Nanobody designs against a Marivivens antibiotic biosynthesis monooxygenase

Target, the antibiotic biosynthesis monooxygenase from Marivivens (possibly one domain of it): MYKFIISIDCLPGTRGKILERAPEAQAATRAEEGCIQYDFFACTDKPDRLVFVETGVDQAAHDFHMEQQHTKDFIAYHEQFNEKLVFETINVASGE

Starting nanobody, numbered sequentially rather than by an antibody scheme: QVQLVESGGGLVQAGGSLRLSCAASRSSIFYYIMGWYRQAPGKQRELVADIKLGGTAKYADSVKGRFTIARDNAKNTAYLQMNSLKPEDTAVYYCNADPVSRNLEELWGQGTQVTVSS

Predicted starting complex, target first:
């Protein structure tokens, strides 16, 4: 299992441009067999900040996600509006 | 440890072309902004080009229209296509990987010499 938290500080006034495409990105990513979670969150009091959480079953699922055209297109789209992007890997403890 | 290995440098006549490659070992380049820097003797190292995760590229004014940066995440490699080379492009070219993740460190290649003769 992998979990990433991706924080984006958007260029002023551009968060809405990313969030307009978020439902499409969520639907396409959630349709992938290995996807557990793919959710976007807008910061309530920082209008240029958003976060999305990506969880998948294993590295092969992440590799598949990165190879998809919808993923490549969305990354190319939203990075035009990133003032700063931070990618954080979350270590998930084993469950029994 | 992750290493960046540059290749494709060498001697070329003015007006010629070279393609530099930067291959990463043991880690995906996906989590990095990939870049090329150059340093001529007696000068400061300068950014030539960089390319974000999704392919958005930025270039130094001195190389715009002549150089093209690309990345191939599947091959774990970044490229710098250098066309219409000039003697002032002579330098050691360094590959750089600037991480977007706090768990990763910035990486530098050892450099590859590009020499443009007139």
């Amino acid at each position: 299992m992998y979990k990433f938290i991706i924080s984006i500080d958007c260029l002023p006034g551009t968060r809405g441009k990313i969030l307009e495409r978020a439902p499409e990105a969520q639907a396409a990513t959630r349709a992938e067999e290995g996807c557990i979670q793919y959710d976007f969150f807008a910061c309530t009091d920082k209008p240029d900040r958003l976060v999305f959480v990506e969880t998948g079953v294993d590295q092969a699922a992440h590799d598949f996600h990165m190879e998809q055209q919808h993923t490549k297109d969305f990354i190319a789209y939203h990075e035009q509006f990133n003032e700063k992007l931070v990618f954080e890997t979350i270590n998930v403890a084993s469950g029994e | 440890q992750v290493q960046l290995v540059e290749s494709g440098g060498g001697l070329v006549q003015a007006g010629g072309s070279l393609r530099l490659s930067c291959a990463a070992s043991r880690s995906s380049i996906f989590y990095y902004i990939m870049g090329w820097y150059r340093q001529a003797p007696g000068k400061q190292r300068e950014l030539v080009a960089d390319i974000k995760l999704g392919g958005t590229a930025k270039y130094a004014d001195s190389v715009k229209g002549r150089f093209t940066i690309a990345r191939d995440n599947a091959k774990n490699t970044a490229y710098l296509q250098m066309n219409s080379l000039k003697p002032e492009d002579t330098a050691v070219y360094y590959c750089n990987a600037d991480p977007v993740s706090r768990n990763l460190e910035e990486l530098w290649g050892q450099g590859t010499q590009v020499t443009v003769s007139s």

All structures and binding effects here come from computation, not from measurement.

Design 1. Is L53K/G55M, in the binder's CDR2, predicted to bind more strongly or more weakly than the starting template? Result: More weakly. In the template, the backbones of L53 and G55 hydrogen-bond to target E79. The variant has no reliable pose, so its contacts are unknown. Long side chains may disturb this loop, but neither replacement can be singled out.

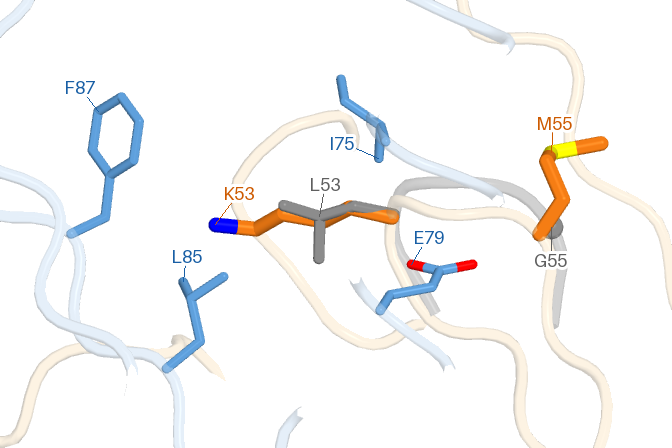
L53K/G55M laid onto the template's pose near target I75, E79, L85 and F87, with old side chains gray, new ones orange and target residues blue. These views use one predicted model apiece and draw its polar contacts as dashes; the text goes by what most predictions agree on, which may be fewer bonds.

Design 2. After K52Y/L53Q, also in CDR2, does predicted binding go down? Result: Yes, it goes down. Binder K52 rests against target E79, beside the backbone bond from L53, and the variant cannot be placed with confidence. Removing a positive charge next to a glutamate could be costly, as could making position 53 polar. The template stays.

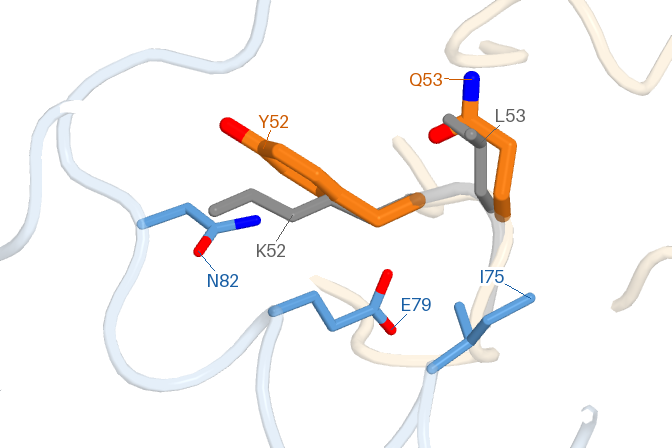
K52Y/L53Q overlaid on the template's pose, with target I75, E79 and N82.

Design 3. Does G54F/S101T, spanning CDR2 and CDR3, lose predicted affinity? Result: Yes, affinity is lost. Binder G54 offers its backbone to target E79, while S101 only grazes target F87. Both replacements add bulk, but with no dependable pose the contacts cannot show which matters.

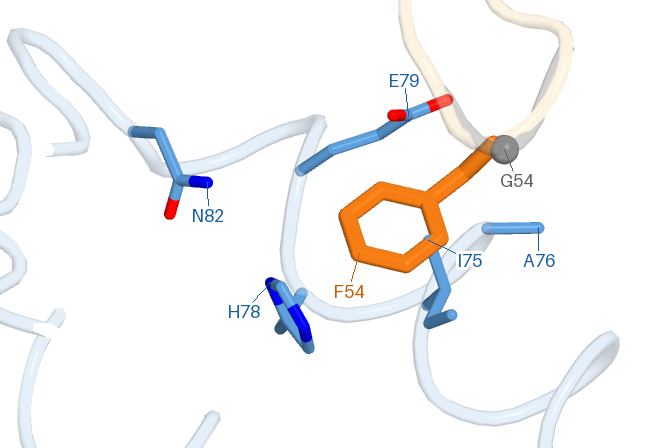
G54F superimposed on the template's pose, near target I75, A76, H78, E79 and N82.

Design 4. Which better describes V100A, in CDR3: a stronger predicted binder than the template, or a weaker one? Result: A weaker one. Binder V100 leans on target L85 and pairs backbone to backbone with F87, on a target strand. The variant's placement is uncertain. Alanine can keep a backbone bond, so this template may depend on valine's extra nonpolar surface.

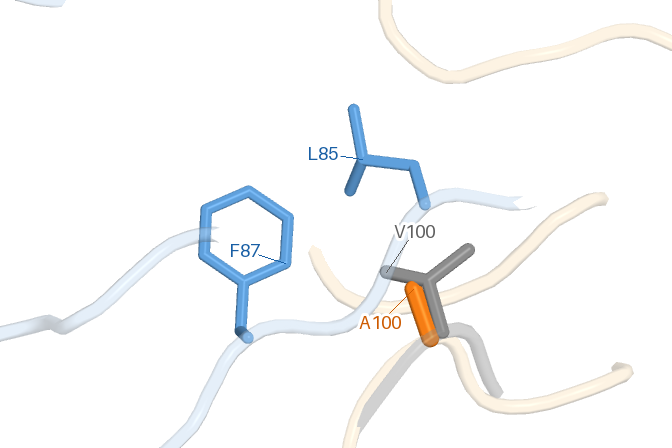
V100A beside target L85 and F87.

Design 5. With L53S alone, does modelled binding fall? Result: Yes, it falls. Binder L53 bonds to target E79 through its backbone, which serine shares, yet no trustworthy pose emerges. That contact does not explain the loss; the leucine side chain may help shape CDR2 or cover nearby nonpolar surface.

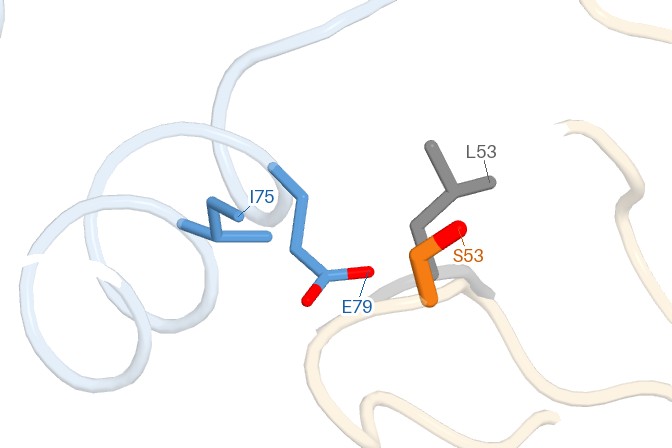
L53S with target I75 and E79.

Design 6. Is L53H/G54F expected to lose affinity? Result: Yes, it is. Rings now occupy adjacent CDR2 positions whose backbones bond to target E79 in the template, and the pose becomes unclear. Crowding against the target helix is plausible, though losing leucine might be enough.

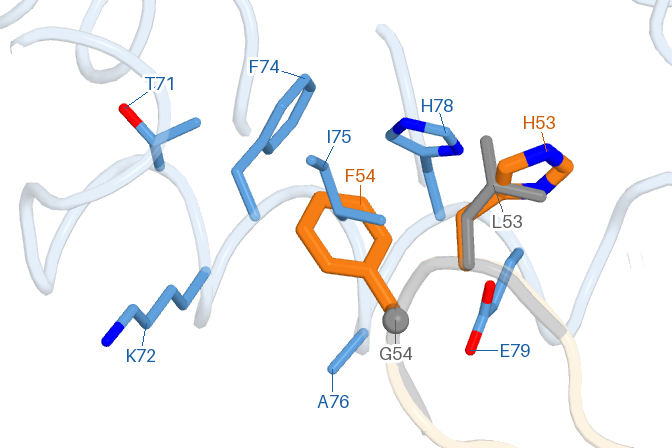
L53H/G54F laid onto the template's pose, along target K72, I75, A76 and E79.

Design 7. Is S101T by itself a stronger or a weaker binder in the model? Result: A weaker one. Binder S101 makes only glancing contact with target F87, which does little to explain why the variant lacks a credible pose. Threonine's branch may sit awkwardly here. The loss in design 3 therefore cannot simply be charged to G54F.

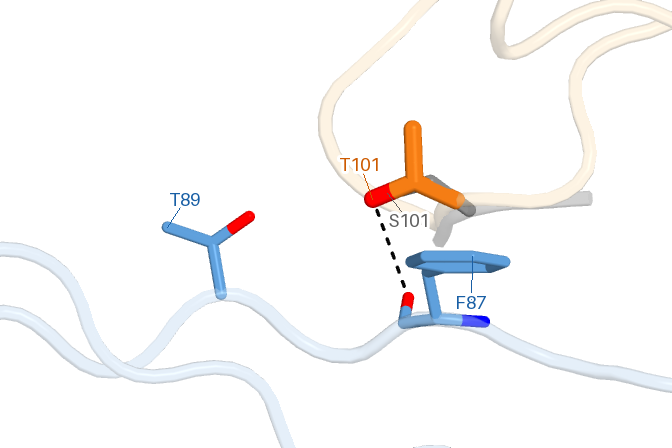
S101T next to target F87 and T89.

Design 8. After Y31I, in CDR1, does computed binding drop? Result: Yes, it drops. Binder Y31 lies against target F87, whereas the isoleucine variant has no convincing placement. Isoleucine is nonpolar but has neither ring nor hydroxyl, suggesting that hydrophobicity alone is not enough here.

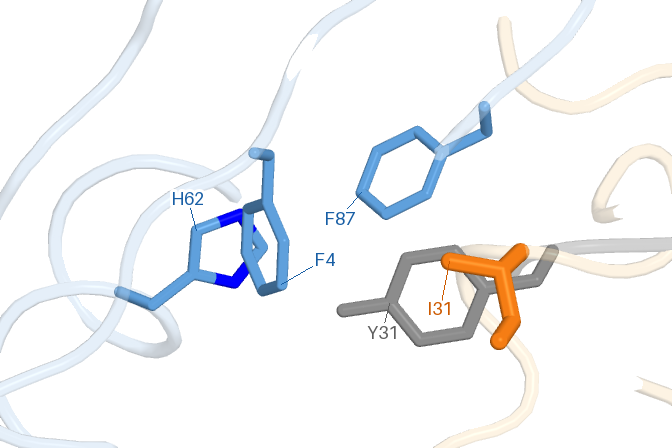
Y31I among target F4, H62 and F87.

Design 9. Does G55P/R102K, in CDR2 and CDR3, give up predicted affinity? Result: Yes, it does. Binder G55 bonds to target E79 through its backbone, and R102 touches target V86 and forms a salt bridge with E88. Proline has no backbone NH to donate, while lysine keeps the charge but lacks arginine's broad, flat tip. Either could explain the loss, and the pose is too uncertain to decide.

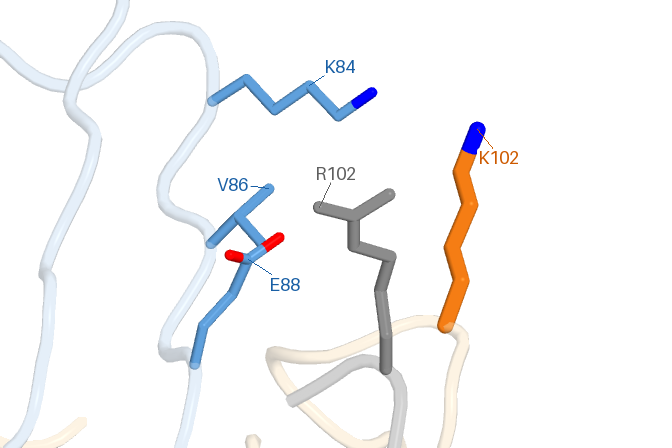
R102K overlaid on the template's pose, with target K84, V86 and E88.

Design 10. Which better describes I33Y, in CDR1: stronger or weaker predicted binding? Result: Stronger. Binder I33 has no steady target contact, but Y33 lies against K84 in a target loop and hydrogen-bonds to the backbone of L85. CDR3 also gains contacts: D98 forms a salt bridge with target K84, the P99 backbone bonds to the same lysine, and V100 meets target F87. Tyrosine seems to bridge a gap and settle the neighboring loop. This design becomes the template.

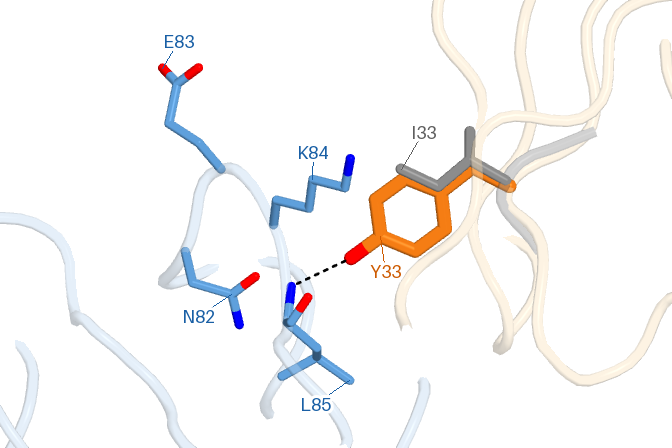
I33Y facing target N82, E83, K84 and L85.

Design 11. After F30R/V100M, in CDR1 and CDR3, does predicted binding go down? Result: No, it stays about level. Binder F30 rests on target H62 and M66; R30 gives up M66, keeps H62 with an added hydrogen bond, and forms a salt bridge with D63. M100 repeats valine's contacts with target L85 and F87, and binder L53 reaches target I75. The replacements may be individually neutral or may offset each other. Neither is carried forward from this design.

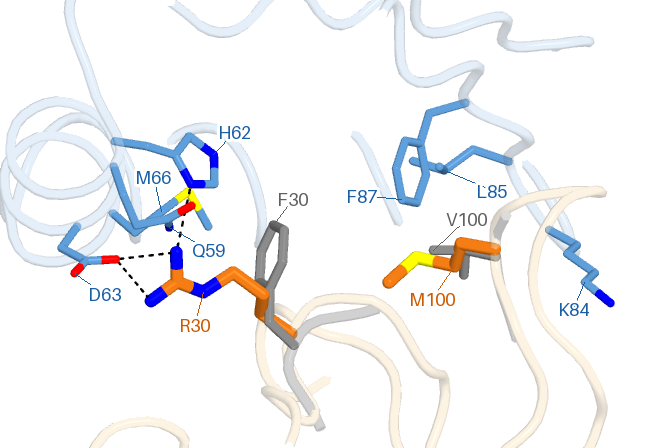
F30R/V100M with target H62, D63, M66, K84, L85 and F87.

Design 12. Does G54I lose affinity in the model? Result: No, affinity is roughly preserved. Binder I54 keeps glycine's backbone bond to target E79 and adds side-chain contact with K72, I75, A76 and E79. Binder Y31 and K52 gain hydrogen bonds to target H62 and N82, respectively. There is evidently room for a side chain, but the contacts do not explain why it brings no gain. The template keeps G54.

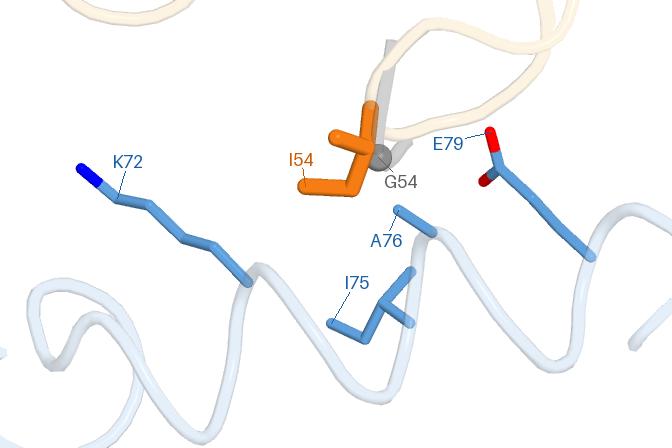
I54 of the G54I variant beside target K72, I75, A76 and E79.

Design 13. Is L53Y predicted to be a stronger binder than the template, or a weaker one? Result: A far weaker one. The template's backbone bond from L53 to target E79 gives way to an unresolved pose. Since small, polar serine also does poorly, this position probably needs leucine's particular size and nonpolar shape.

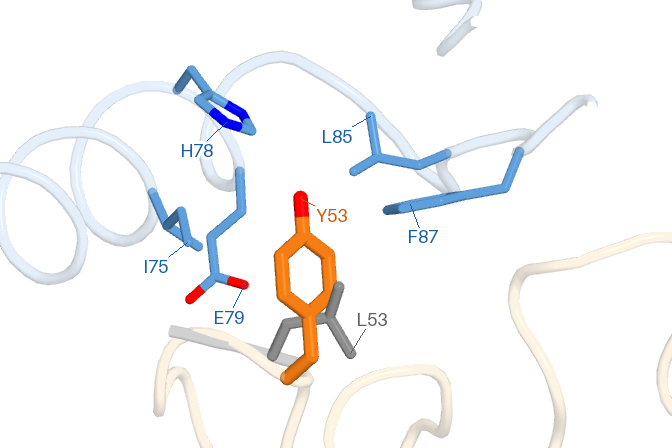
L53Y amid target I75, H78, E79, L85 and F87.

Design 14. With Y33F, does computed binding decline? Result: Yes, steeply. Binder Y33 covers target K84 and bonds to the L85 backbone. Phenylalanine keeps the ring and removes only the hydroxyl, yet the variant cannot be positioned reliably. This points to the hydroxyl's hydrogen bond as central to tyrosine's benefit.

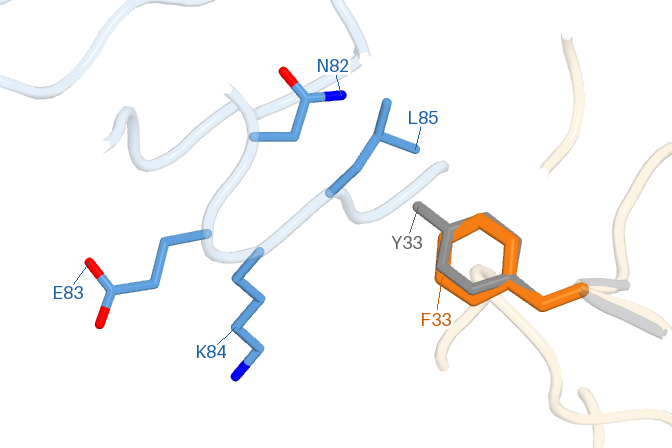
Y33F near target N82, E83, K84 and L85.

Design 15. Does T56E, in CDR2, lose predicted affinity? Result: Yes, a great deal. Binder T56 nestles against target E79 and hydrogen-bonds to it through both backbone and side chain. The variant has no dependable pose. Glutamate removes the hydroxyl donor and puts a negative charge beside another, so repulsion is a likely cause.

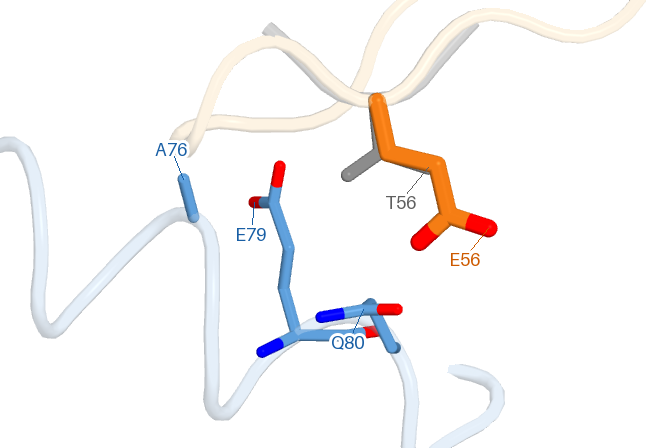
T56E superimposed on the template's pose, by target A76, E79 and Q80.

Design 16. Which better describes Y33L: stronger or weaker modelled binding? Result: Far weaker. Leucine lacks both the ring that meets target K84 and the hydroxyl that reaches the L85 backbone, and the pose is again uncertain. Isoleucine, phenylalanine and leucine all trail tyrosine, which suggests that nonpolar bulk cannot substitute for that bond. Y33 stays.

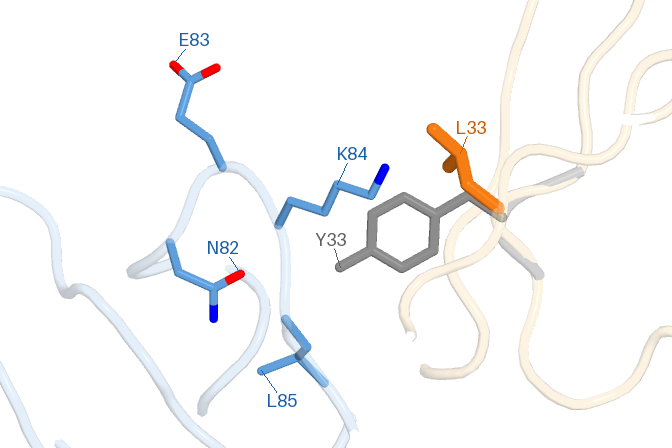
Y33L alongside target N82, E83, K84 and L85.

Design 17. After F30R alone, does predicted binding go down? Result: No, it goes up. Binder F30 touches target H62 and M66; R30 keeps M66 and forms salt bridges with D63 and E67 on the same helix. Binder Y31 gains a hydrogen bond to target H62, and N103 gains one to target T89. Arginine probably suits this patch because its stem covers methionine while its tip reaches the acids. By comparison, V100M may have masked the benefit in design 11. F30R joins I33Y in the template.

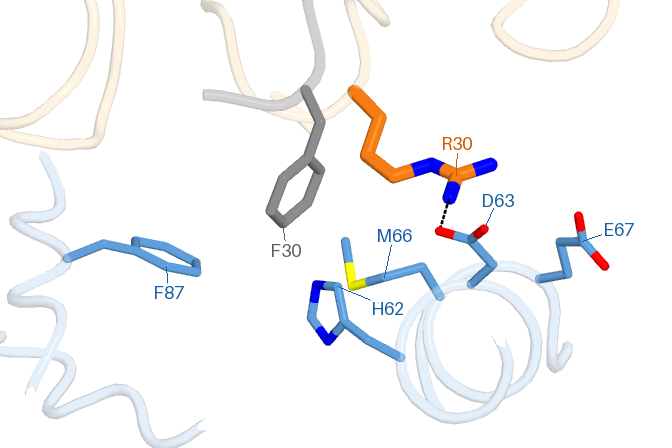
F30R with target H62, D63, M66, E67 and F87.

Design 18. Does V100A, made on this template, lose predicted affinity? Result: No, it gains affinity. Binder A100 keeps valine's backbone pairing and side-chain contact with target F87. Binder L53 now meets target L85 and S101 settles against F87, although N103 loses its bond to T89. The same replacement does worse in design 4. Perhaps, with Y33 and R30 holding the interface, valine's bulk is dispensable and a smaller residue lets its neighbors approach. V100A is carried forward.

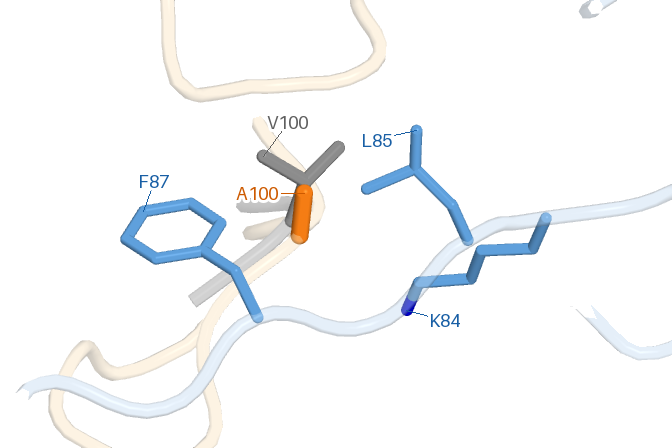
V100A against target K84, L85 and F87.

Design 19. Is S101E/N103D, in CDR3, a stronger or a weaker predicted binder than the template? Result: A stronger one. Binder S101 touches target F87 and bonds to its backbone; E101 gives up that bond, stays against F87 and hydrogen-bonds to T89. Binder N103 only brushes target E88 and T89, and D103 has no lasting contact. Glutamate's reach along the strand may help, but neither replacement is tested alone. Both are kept.

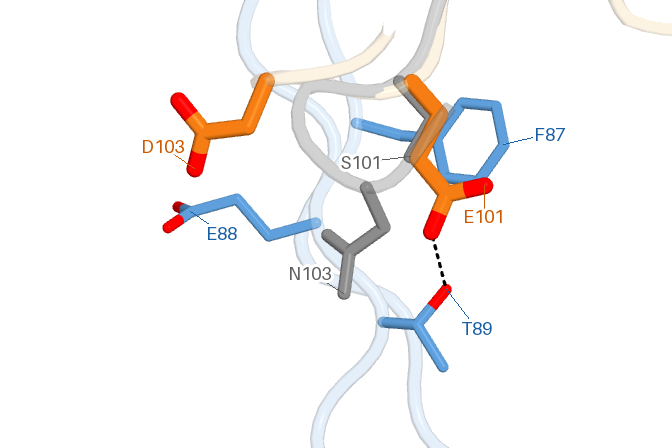
S101E/N103D near target F87, E88 and T89.

The best design overall is F30R/I33Y/V100A/S101E/N103D, which has a confidently modelled interface and is predicted to bind far better than the start.

Final sequence: QVQLVESGGGLVQAGGSLRLSCAASRSSIRYYYMGWYRQAPGKQRELVADIKLGGTAKYADSVKGRFTIARDNAKNTAYLQMNSLKPEDTAVYYCNADPAERDLEELWGQGTQVTVSS

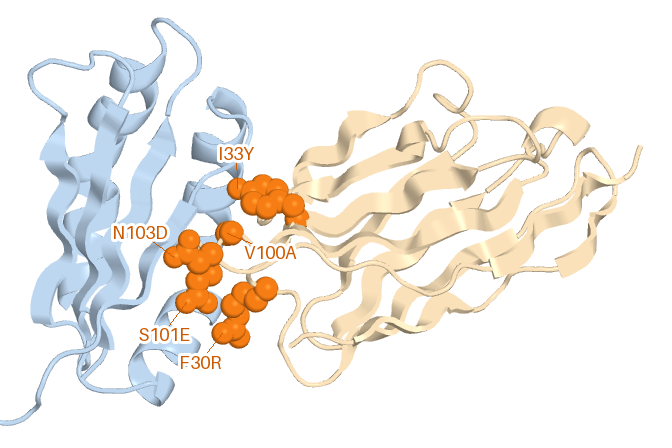
The whole final complex, with the target pale blue, the binder pale orange and side chains that differ from the start as orange spheres.

In CDR1, the predictions favor arginine at binder position 30, facing target D63, M66 and E67, and tyrosine at 31, meeting H62 and F87. They strongly favor tyrosine at 33, with its ring on target K84 and its hydroxyl at the L85 backbone.

In CDR2, they favor keeping the backbone of residues 53 to 56 directed at target E79, with lysine at 52, leucine at 53 and the threonine hydroxyl at 56. Position 54 tolerates isoleucine without benefit.

In CDR3, they favor D98 and the P99 backbone at target K84, backbone pairing with F87 from positions 100 and 102, and R102 against E88. Alanine is preferred at 100 only on the template carrying R30 and Y33, and E101 and D103 are supported only as a pair.

The predictions argue against removing the hydroxyl at 33, placing an acid at 56 beside target E79, or substituting serine or tyrosine at 53. On the starting template, they also disfavor isoleucine at 31 and threonine at 101.